A tyrosine in a surface loop marks this site on bacterial D,D-heptose 1,7-bisphosphate phosphatase, with aspartates, arginines and a leucine nearby. The binder is a helical minibinder of 70 residues. All structures here are computed, and every shift in binding is a prediction, not a measurement.

Target: MSANDKNRAVFLDRDKTVIEDPGYINDPDLIHLLPRAGEAVKMLNAAGYLVVIVTNQSGVARGLVTEDRLTEIHQRLRDELGARGAKVDAIYYCPFHPEGVIEEYTRVSEMRKPQPGMLLQAAGEMNIDLTQSWMIGDSAIDVEAGQRAGCRTIRLAPSEEALEEPKADMVAPDLYAAAMLVLKQ

Starting binder: SELERLLDEVDPEDRYEVRSFFAVYRHDRRKGRVDVEAFAELFARFLDTQPGITEDQKRRFLAYLEELSQ

Folding the sequences together gives this model.
Amino acid sequence: MSANDKNRAVFLDRDKTVIEDPGYINDPDLIHLLPRAGEAVKMLNAAGYLVVIVTNQSGVARGLVTEDRLTEIHQRLRDELGARGAKVDAIYYCPFHPEGVIEEYTRVSEMRKPQPGMLLQAAGEMNIDLTQSWMIGDSAIDVEAGQRAGCRTIRLAPSEEALEEPKADMVAPDLYAAAMLVLKQ
Amino acid sequence: SELERLLDEVDPEDRYEVRSFFAVYRHDRRKGRVDVEAFAELFARFLDTQPGITEDQKRRFLAYLEELSQ
């Protein structure tokens, strides 16, 4: 298979990127899309990008949410996007944390951002060319995970001022603006 | 607020997770499904995993949670 047969993807953090972040989300009722997030995802869908969520869910290791509950939470997220004509092609999450309280989830994992494991797994499973793909998130760990995976990166922030390392390729104030930047490329 | 005053004494990187525990408590209590004693035990275990949180800070966070439960 040549690289020309591969998909392009936009990898998204979940919290503070697609949805509001009230802390650990343990209830589907806490899913609220950020302004114009649905429009942003819909635009990326229409441009032929796979849209893939990659999210650390340390609440599982903390005992605050179960994986079964996350399934319900992520179904609500898909429903909220669907109501706006948008879809995500996959959701990957890391339930592990080295400082957890639930023994089976307390460990170091290559899936936990800033490690690139979730992005690499998605690339293998969905035939993604990471060099033609993007990682968008509001945190330095998102930028670093994207860079380690070989993606281009966009940091969500009100401005470039006082942003910690590593530097993303671009900065945008929200997902809608970030999607516009992706589509200009 | 009292929570924000307590959080000011904690390293910034630890504040999000502590604040998030109280947000979960508040949400679950509003939904009528919190076991206060079990939640306090879970929170105490979490605080013990945080090297940047002192025993005095732990006691004050737990006291505040108990105050909220009343």
């Amino acid at each position: 298979m040549s690289a020309n047969d591969k998909n392009r993807a936009v990898f998204l953090d979940r919290d503070k990127t697609v949805i509001e972040d009230p802390g650990y989300i343990n209830d589907p009722d806490l899913i609220h899309l950020l302004p114009r997030a649905g429009e942003a995802v819909k635009m990326l869908n229409a441009a032929g990008y796979l849209v893939v969520i990659v999210t650390n869910q340390s609440g599982v290791a903390r005992g605050l949410v179960t994986e079964d509950r996350l399934t319900e939470i992520h179904q609500r997220l898909r429903d909220e996007l669907g109501a706006r004509g948008a879809k995500v092609d996959a959701i990957y999450y890391c339930p592990f944390h080295p400082e957890g309280v639930i023994e089976e989830y307390t460990r170091v994992s290559e899936m936990r951002k800033p490690q690139p494991g979730m992005l690499l797994q998605a690339a293998g499973e969905m035939n993604i060319d990471l060099t033609q793909s993007w990682m968008i998130g509001d945190s330095a760990i998102d930028v670093e995970a994207g860079q380690r995976a070989g993606c281009r990166t966009i940091r969500l922030a009100p401005s470039e001022e006082a942003l910690e390392e590593p530097k993303a390729d671009m900065v945008a104030p929200d997902l809608y603006a970030a999607a516009m930047l992706v589509l200009k490329q | 607020s009292e929570l924000e005053r307590l959080l000011d004494e904690v390293d910034p990187e630890d504040r999000y997770e502590v604040r998030s525990f109280f947000a979960v408590y508040r949400h679950d209590r509003r939904k009528g499904r919190v076991d206060v004693e079990a939640f306090a035990e879970l929170f105490a275990r979490f605080l013990d995993t945080q090297p940047g949180i002192t025993e005095d800070q732990k006691r004050r966070f737990l006291a505040y949670l108990e105050e909220l439960s009343q």

The tyrosine is the target's Y24. Binder helix 2 runs along its loop, while helix 3 faces the target's R62, G63, L64, E99 and V101. Each round alters the template, the best design so far. Changes are always in the binder, and the residues they contact are the target's.

Round 1 is R33G+F46E. Loop residue R33 forms a salt bridge with D27 and lies near R69, while F46 in helix 3 packs against R62. The modelled interface deteriorates sharply. No reliable pose emerges, and either the lost charge pair or the lost ring could be responsible.

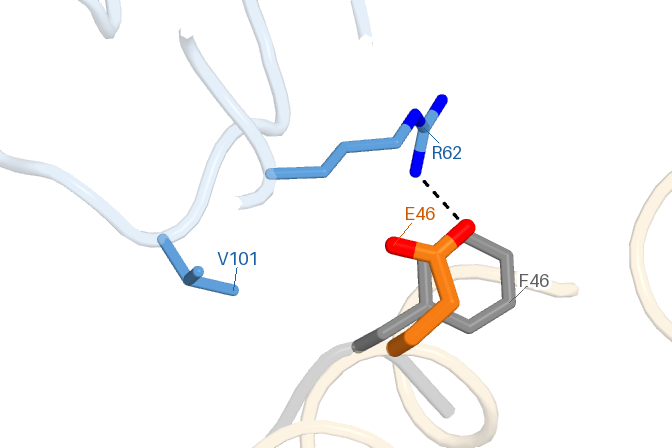
F46E near target R62 and V101, with the old side chain gray, the new one orange and target residues blue. The close-ups each come from a single predicted structure, whose polar contacts are dashed; only those that persist from model to model count as bonds in the text.

Round 2 tries L42N in helix 3, where the leucine rests on G63. The variant is inferior by the score. Asparagine hydrogen-bonds to the backbone of R62, and binder T49 stops packing on E99. The new bond apparently does not repay the loss of nonpolar cover over the glycine.

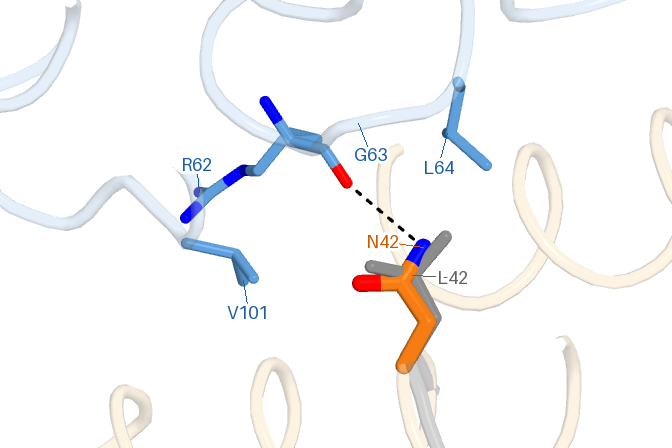
L42N among target R62, G63, L64 and V101.

In round 3, R33M+F39V replaces the salt-bridge partner of D27 and a helix 3 ring that lies against L64. The modelled interface deteriorates badly, leaving the binder's placement uncertain. Methionine has no charge and valine has less reach, but their effects cannot be separated.

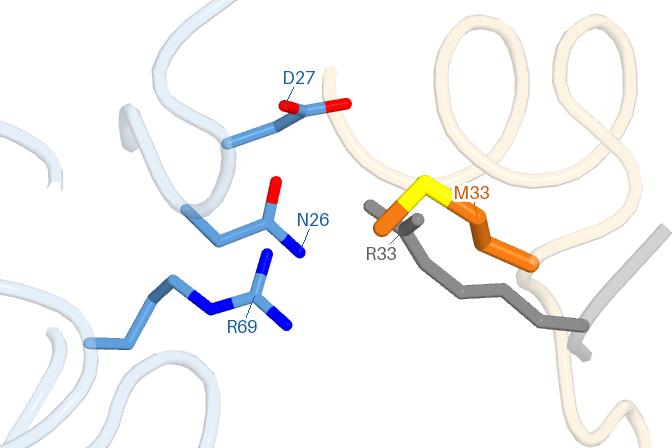
R33M with target N26, D27 and R69.

Round 4 makes S20G in helix 2, where serine presses against G23 and Y24. The modelled interface improves, and S20G enters the template. Glycine only grazes Y24, so removing the side chain may let the helix settle more comfortably against the loop.

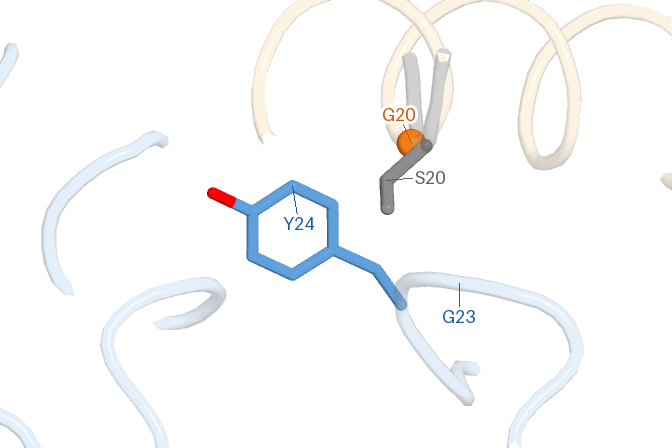
S20G beside target G23 and Y24.

Round 5 tests D28P+P51D. D28 in helix 2 hydrogen-bonds to N26, and loop residue P51 brushes E99. By the score, the result is far inferior. No dependable pose is found. Proline could distort the helix, and aspartate could repel E99.

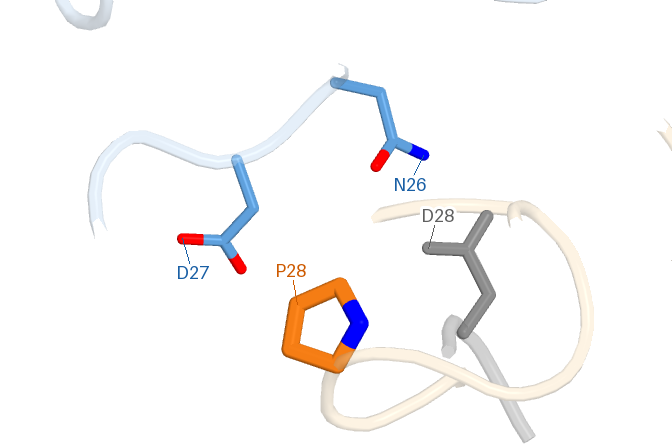
D28P near target N26 and D27.

Round 6, G20D+D28L, alters the glycine next to Y24 and the hydrogen-bond partner of N26. The modelled interface deteriorates greatly, with no convincing pose. Aspartate may crowd the loop, while leucine's side chain cannot hydrogen-bond.

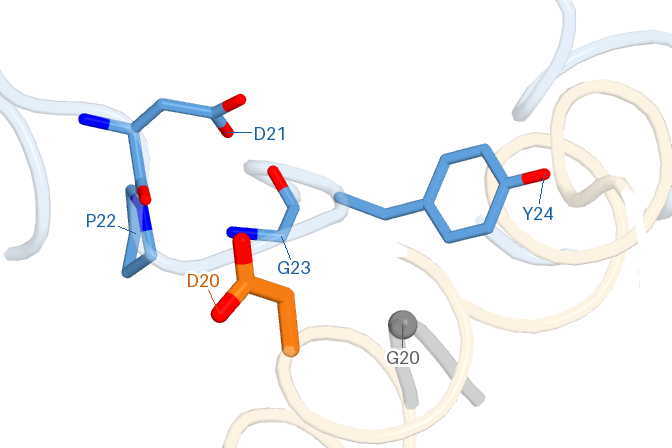
G20D laid onto the earlier design's pose, with target D21, P22, G23 and Y24.

G52R+K58R, in round 7, involves a loop position and a helix 4 position, neither in steady contact with the target. The modelled interface holds level. Neither arginine finds a lasting partner, and the template stays as it is.

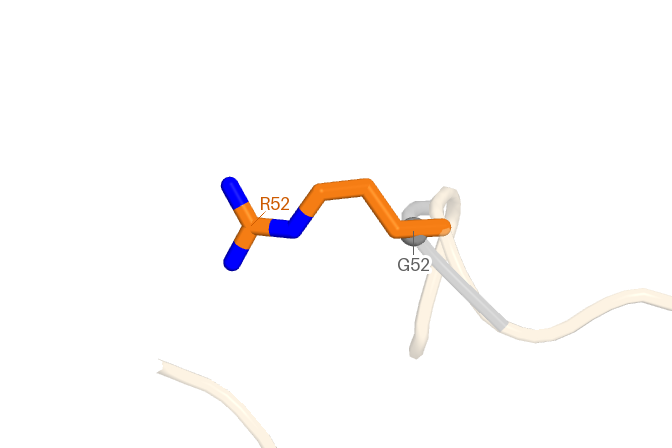
G52R, with no target residue close enough to draw.

Round 8 brings F39L+R45W to helix 3. F39 packs on L64, while R45 lies against V101 and hydrogen-bonds to its backbone. The pair is far inferior by the score. The pose is unresolved, perhaps because leucine covers less surface or because tryptophan cannot mimic arginine's flexible reach.

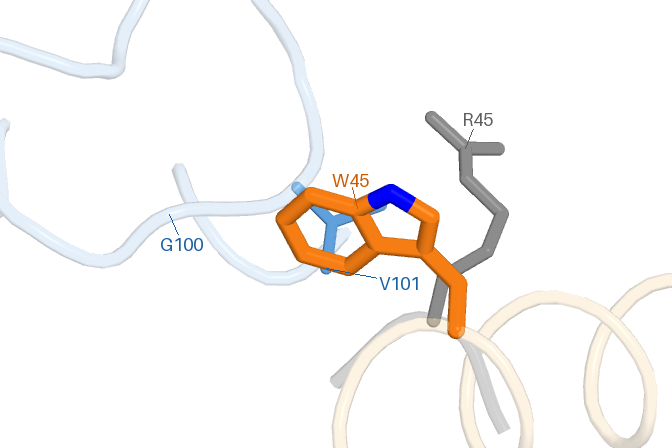
R45W laid onto the earlier design's pose, with target G100 and V101.

Round 9 combines D28E+Q50K. D28 bonds to N26, and loop residue Q50 lightly touches R62 and E99. The variant is superior by the score, so both changes are carried forward. E28 keeps the N26 bond, but lies near the like charge of D27, as K50 does near R62. Binder K31 also loses its salt bridge to D27. These contacts do not explain the gain.

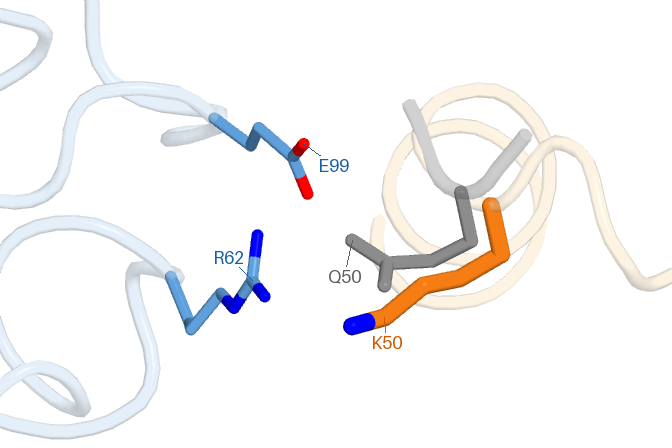
Q50K with target R62 and E99.

Round 10 is F21N+K31A, both in helix 2. F21 packs against Y24, R62 and L64, and K31 pairs with D29. The modelled interface deteriorates steeply, and no trustworthy pose remains. Losing a central hydrophobic ring is a plausible cause, though a salt bridge goes with it.

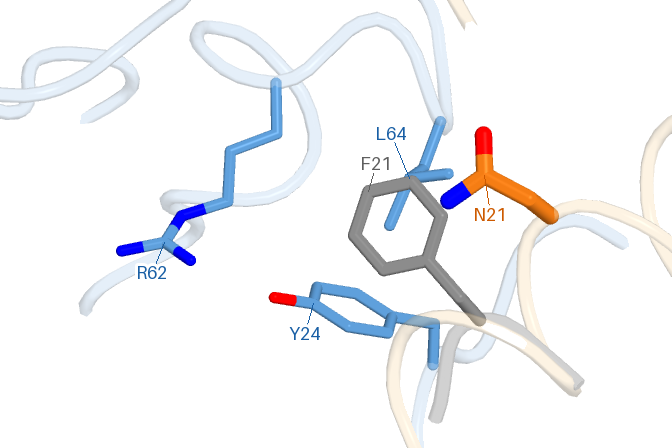
F21N among target Y24, R62 and L64.

Round 11 tries A23R+F46I. A23 in helix 2 just reaches P22, and F46 rests on R62. The score is essentially unchanged, and neither change is kept. R23 packs on P22 and hydrogen-bonds to N26 and the backbone of P22, G23 and Y24. I46 touches R62 and L64. Binder E17 gains packing on Y24 and R62, but V24 loses Y24 and F39 loses L64, so gains and losses may cancel.

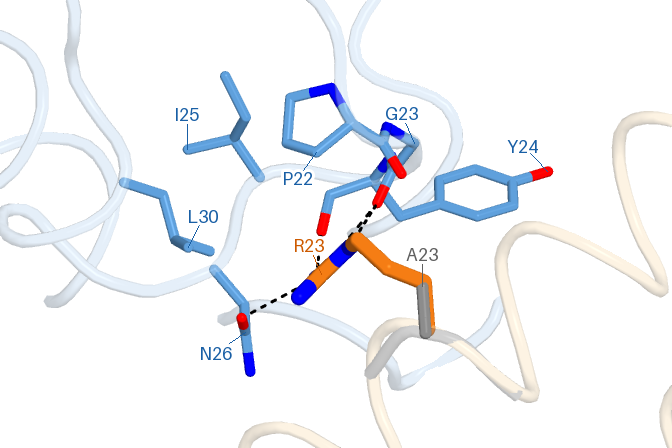
A23R with target P22, G23, Y24, I25, N26 and L30.

In round 12, F46W enlarges the ring lying against R62. The modelled interface deteriorates. Tryptophan still packs on R62, but binder T49 loses its packing on E99, suggesting that the extra bulk displaces this end of helix 3.

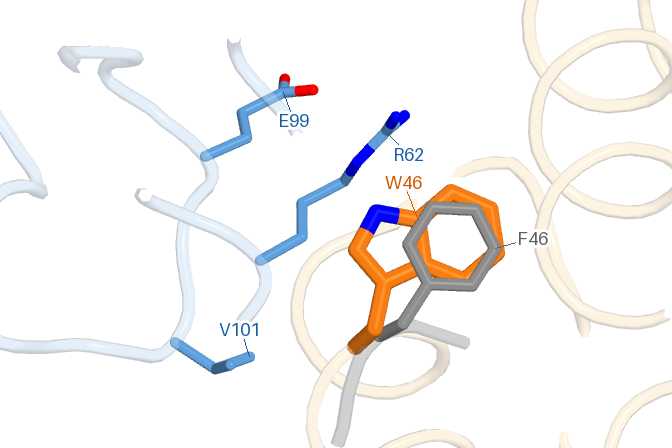
F46W near target R62, E99 and V101.

Round 13 pairs E17T+A23R in helix 2. E17 hydrogen-bonds to Y24 and forms a salt bridge with R62, while A23 skims P22. The modelled interface improves, and both changes join the template. T17 keeps the Y24 bond and packs on Y24 and R62. R23 again bonds to the loop backbone and N26, and covers P22 and G23. Binder Y16 gains packing on Y24, while F21 and V24 lose theirs and F21 also leaves R62. A closer grip on the loop may explain the gain, though neither change is tested alone.

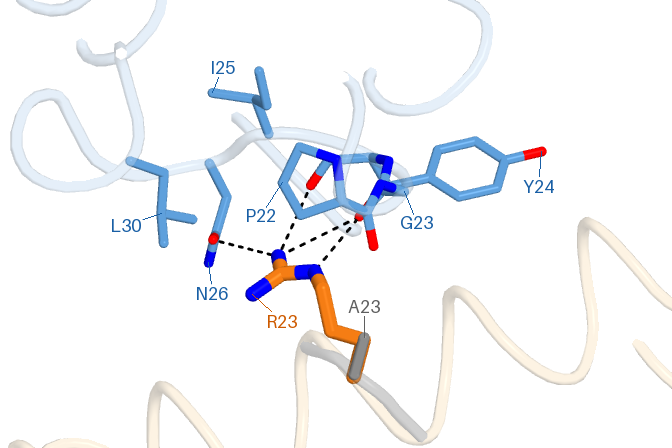
A23R alongside target P22, G23, Y24, I25, N26 and L30.

Round 14 makes V24A in helix 2, where the binder's valine packs between N26 and L64. This single change is far inferior by the score. Alanine scarcely reaches either residue, probably leaving a gap in the middle of the interface.

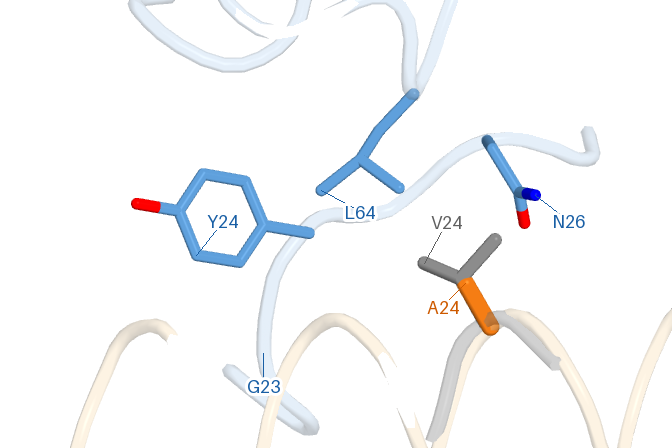
V24A among target G23, Y24, N26 and L64.

Round 15 introduces E37P in helix 3, at a position with no steady target contact. The modelled interface is about the same, and the change is not kept. Proline makes no lasting contact either, and is perhaps tolerated because it falls near the start of the helix.

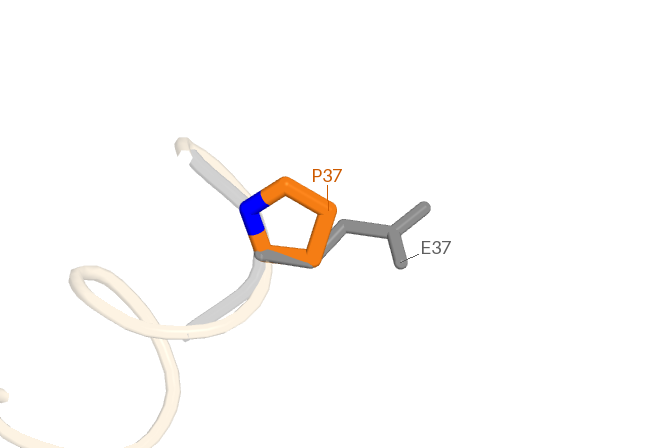
E37P, with no target residue near enough to show.

Round 16 tests V36P+F46I in helix 3. V36 has no regular target partner, whereas F46 packs on R62. The score hardly moves, so the template stands. P36 stays clear of the target, and I46 packs on L64 instead of R62. Binder T49 regains E99, possibly offsetting the contacts that Y16 loses with D21 and T17 with Y24.

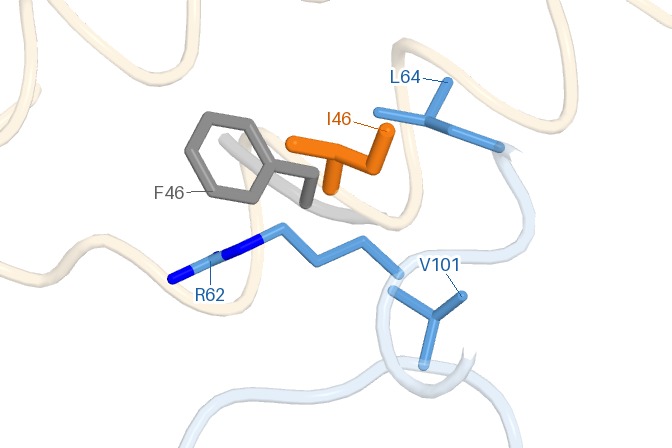
F46I with target R62, L64 and V101.

Round 17, V24T+E28R, replaces the valine against N26 and L64 and the glutamate that bonds to N26 near D27. The modelled interface deteriorates severely, with no settled pose. Threonine brings a hydroxyl into a packed spot, and arginine may not reproduce the N26 bond, even though its charge should suit D27.

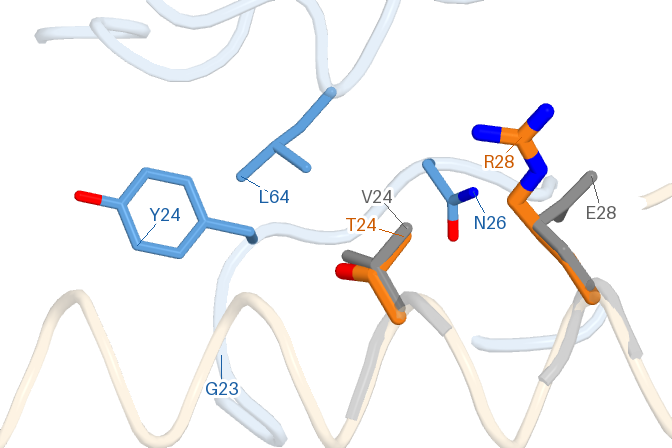
V24T+E28R laid onto the earlier design's pose, with target G23, Y24, N26 and L64.

Round 18 is D8N+F46I. D8 in helix 1 has no steady target contact, and F46 lies on R62. The variant is comparable by the score and is not adopted. N8 stays out of the interface, and I46 again moves to L64. Binder T49 packs on E99 and bonds to its backbone, but F21 and F39 lose L64 and T17 stops packing on Y24. Isoleucine seems to redistribute contacts without a net benefit.

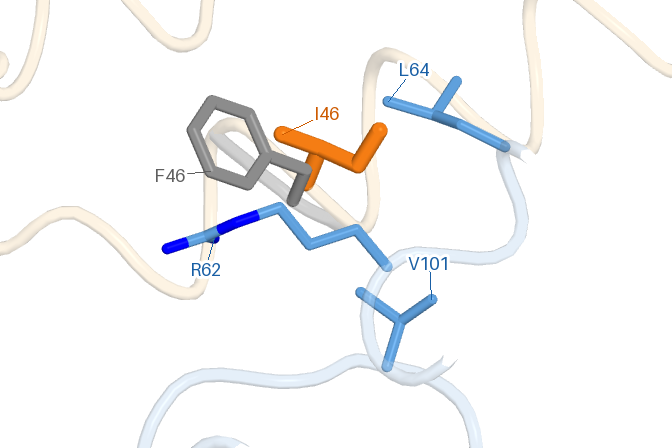
F46I beside target R62, L64 and V101.

The best design is the round 13 template, carrying E17T+S20G+A23R+D28E+Q50K. It is far superior to the start by the score, and its interface is predicted with confidence. In this model, K50 also forms a salt bridge with E99.

Final binder: SELERLLDEVDPEDRYTVRGFFRVYRHERRKGRVDVEAFAELFARFLDTKPGITEDQKRRFLAYLEELSQ

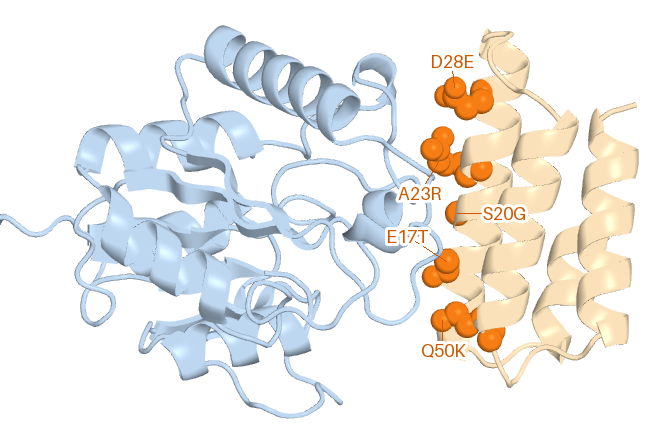
The final complex, with the target pale blue, the binder pale orange and side chains that differ from the start as orange spheres.

The predictions favor a binder whose helix 2 fits closely along the target's D21 to D27 loop. The clearest preferences, from single changes, are glycine over serine at binder position 20, valine over alanine at 24, leucine over asparagine at 42, and phenylalanine over tryptophan at 46, where isoleucine appears tolerated. Paired changes support threonine at 17 against target Y24 and R62 together with arginine at 23 to bond to the loop backbone, and glutamate at 28 facing target N26 together with lysine at 50.

The models also favor keeping binder F21 and F39 on target L64, K31 and R33 opposite target D29 and D27, and R45 against target V101, although these are only ever replaced alongside another change. They argue against shrinking the central hydrophobic side chains or making them polar, and suggest caution with bulk at 20 or proline within helix 2. The changes tried away from the interface bring no predicted gain.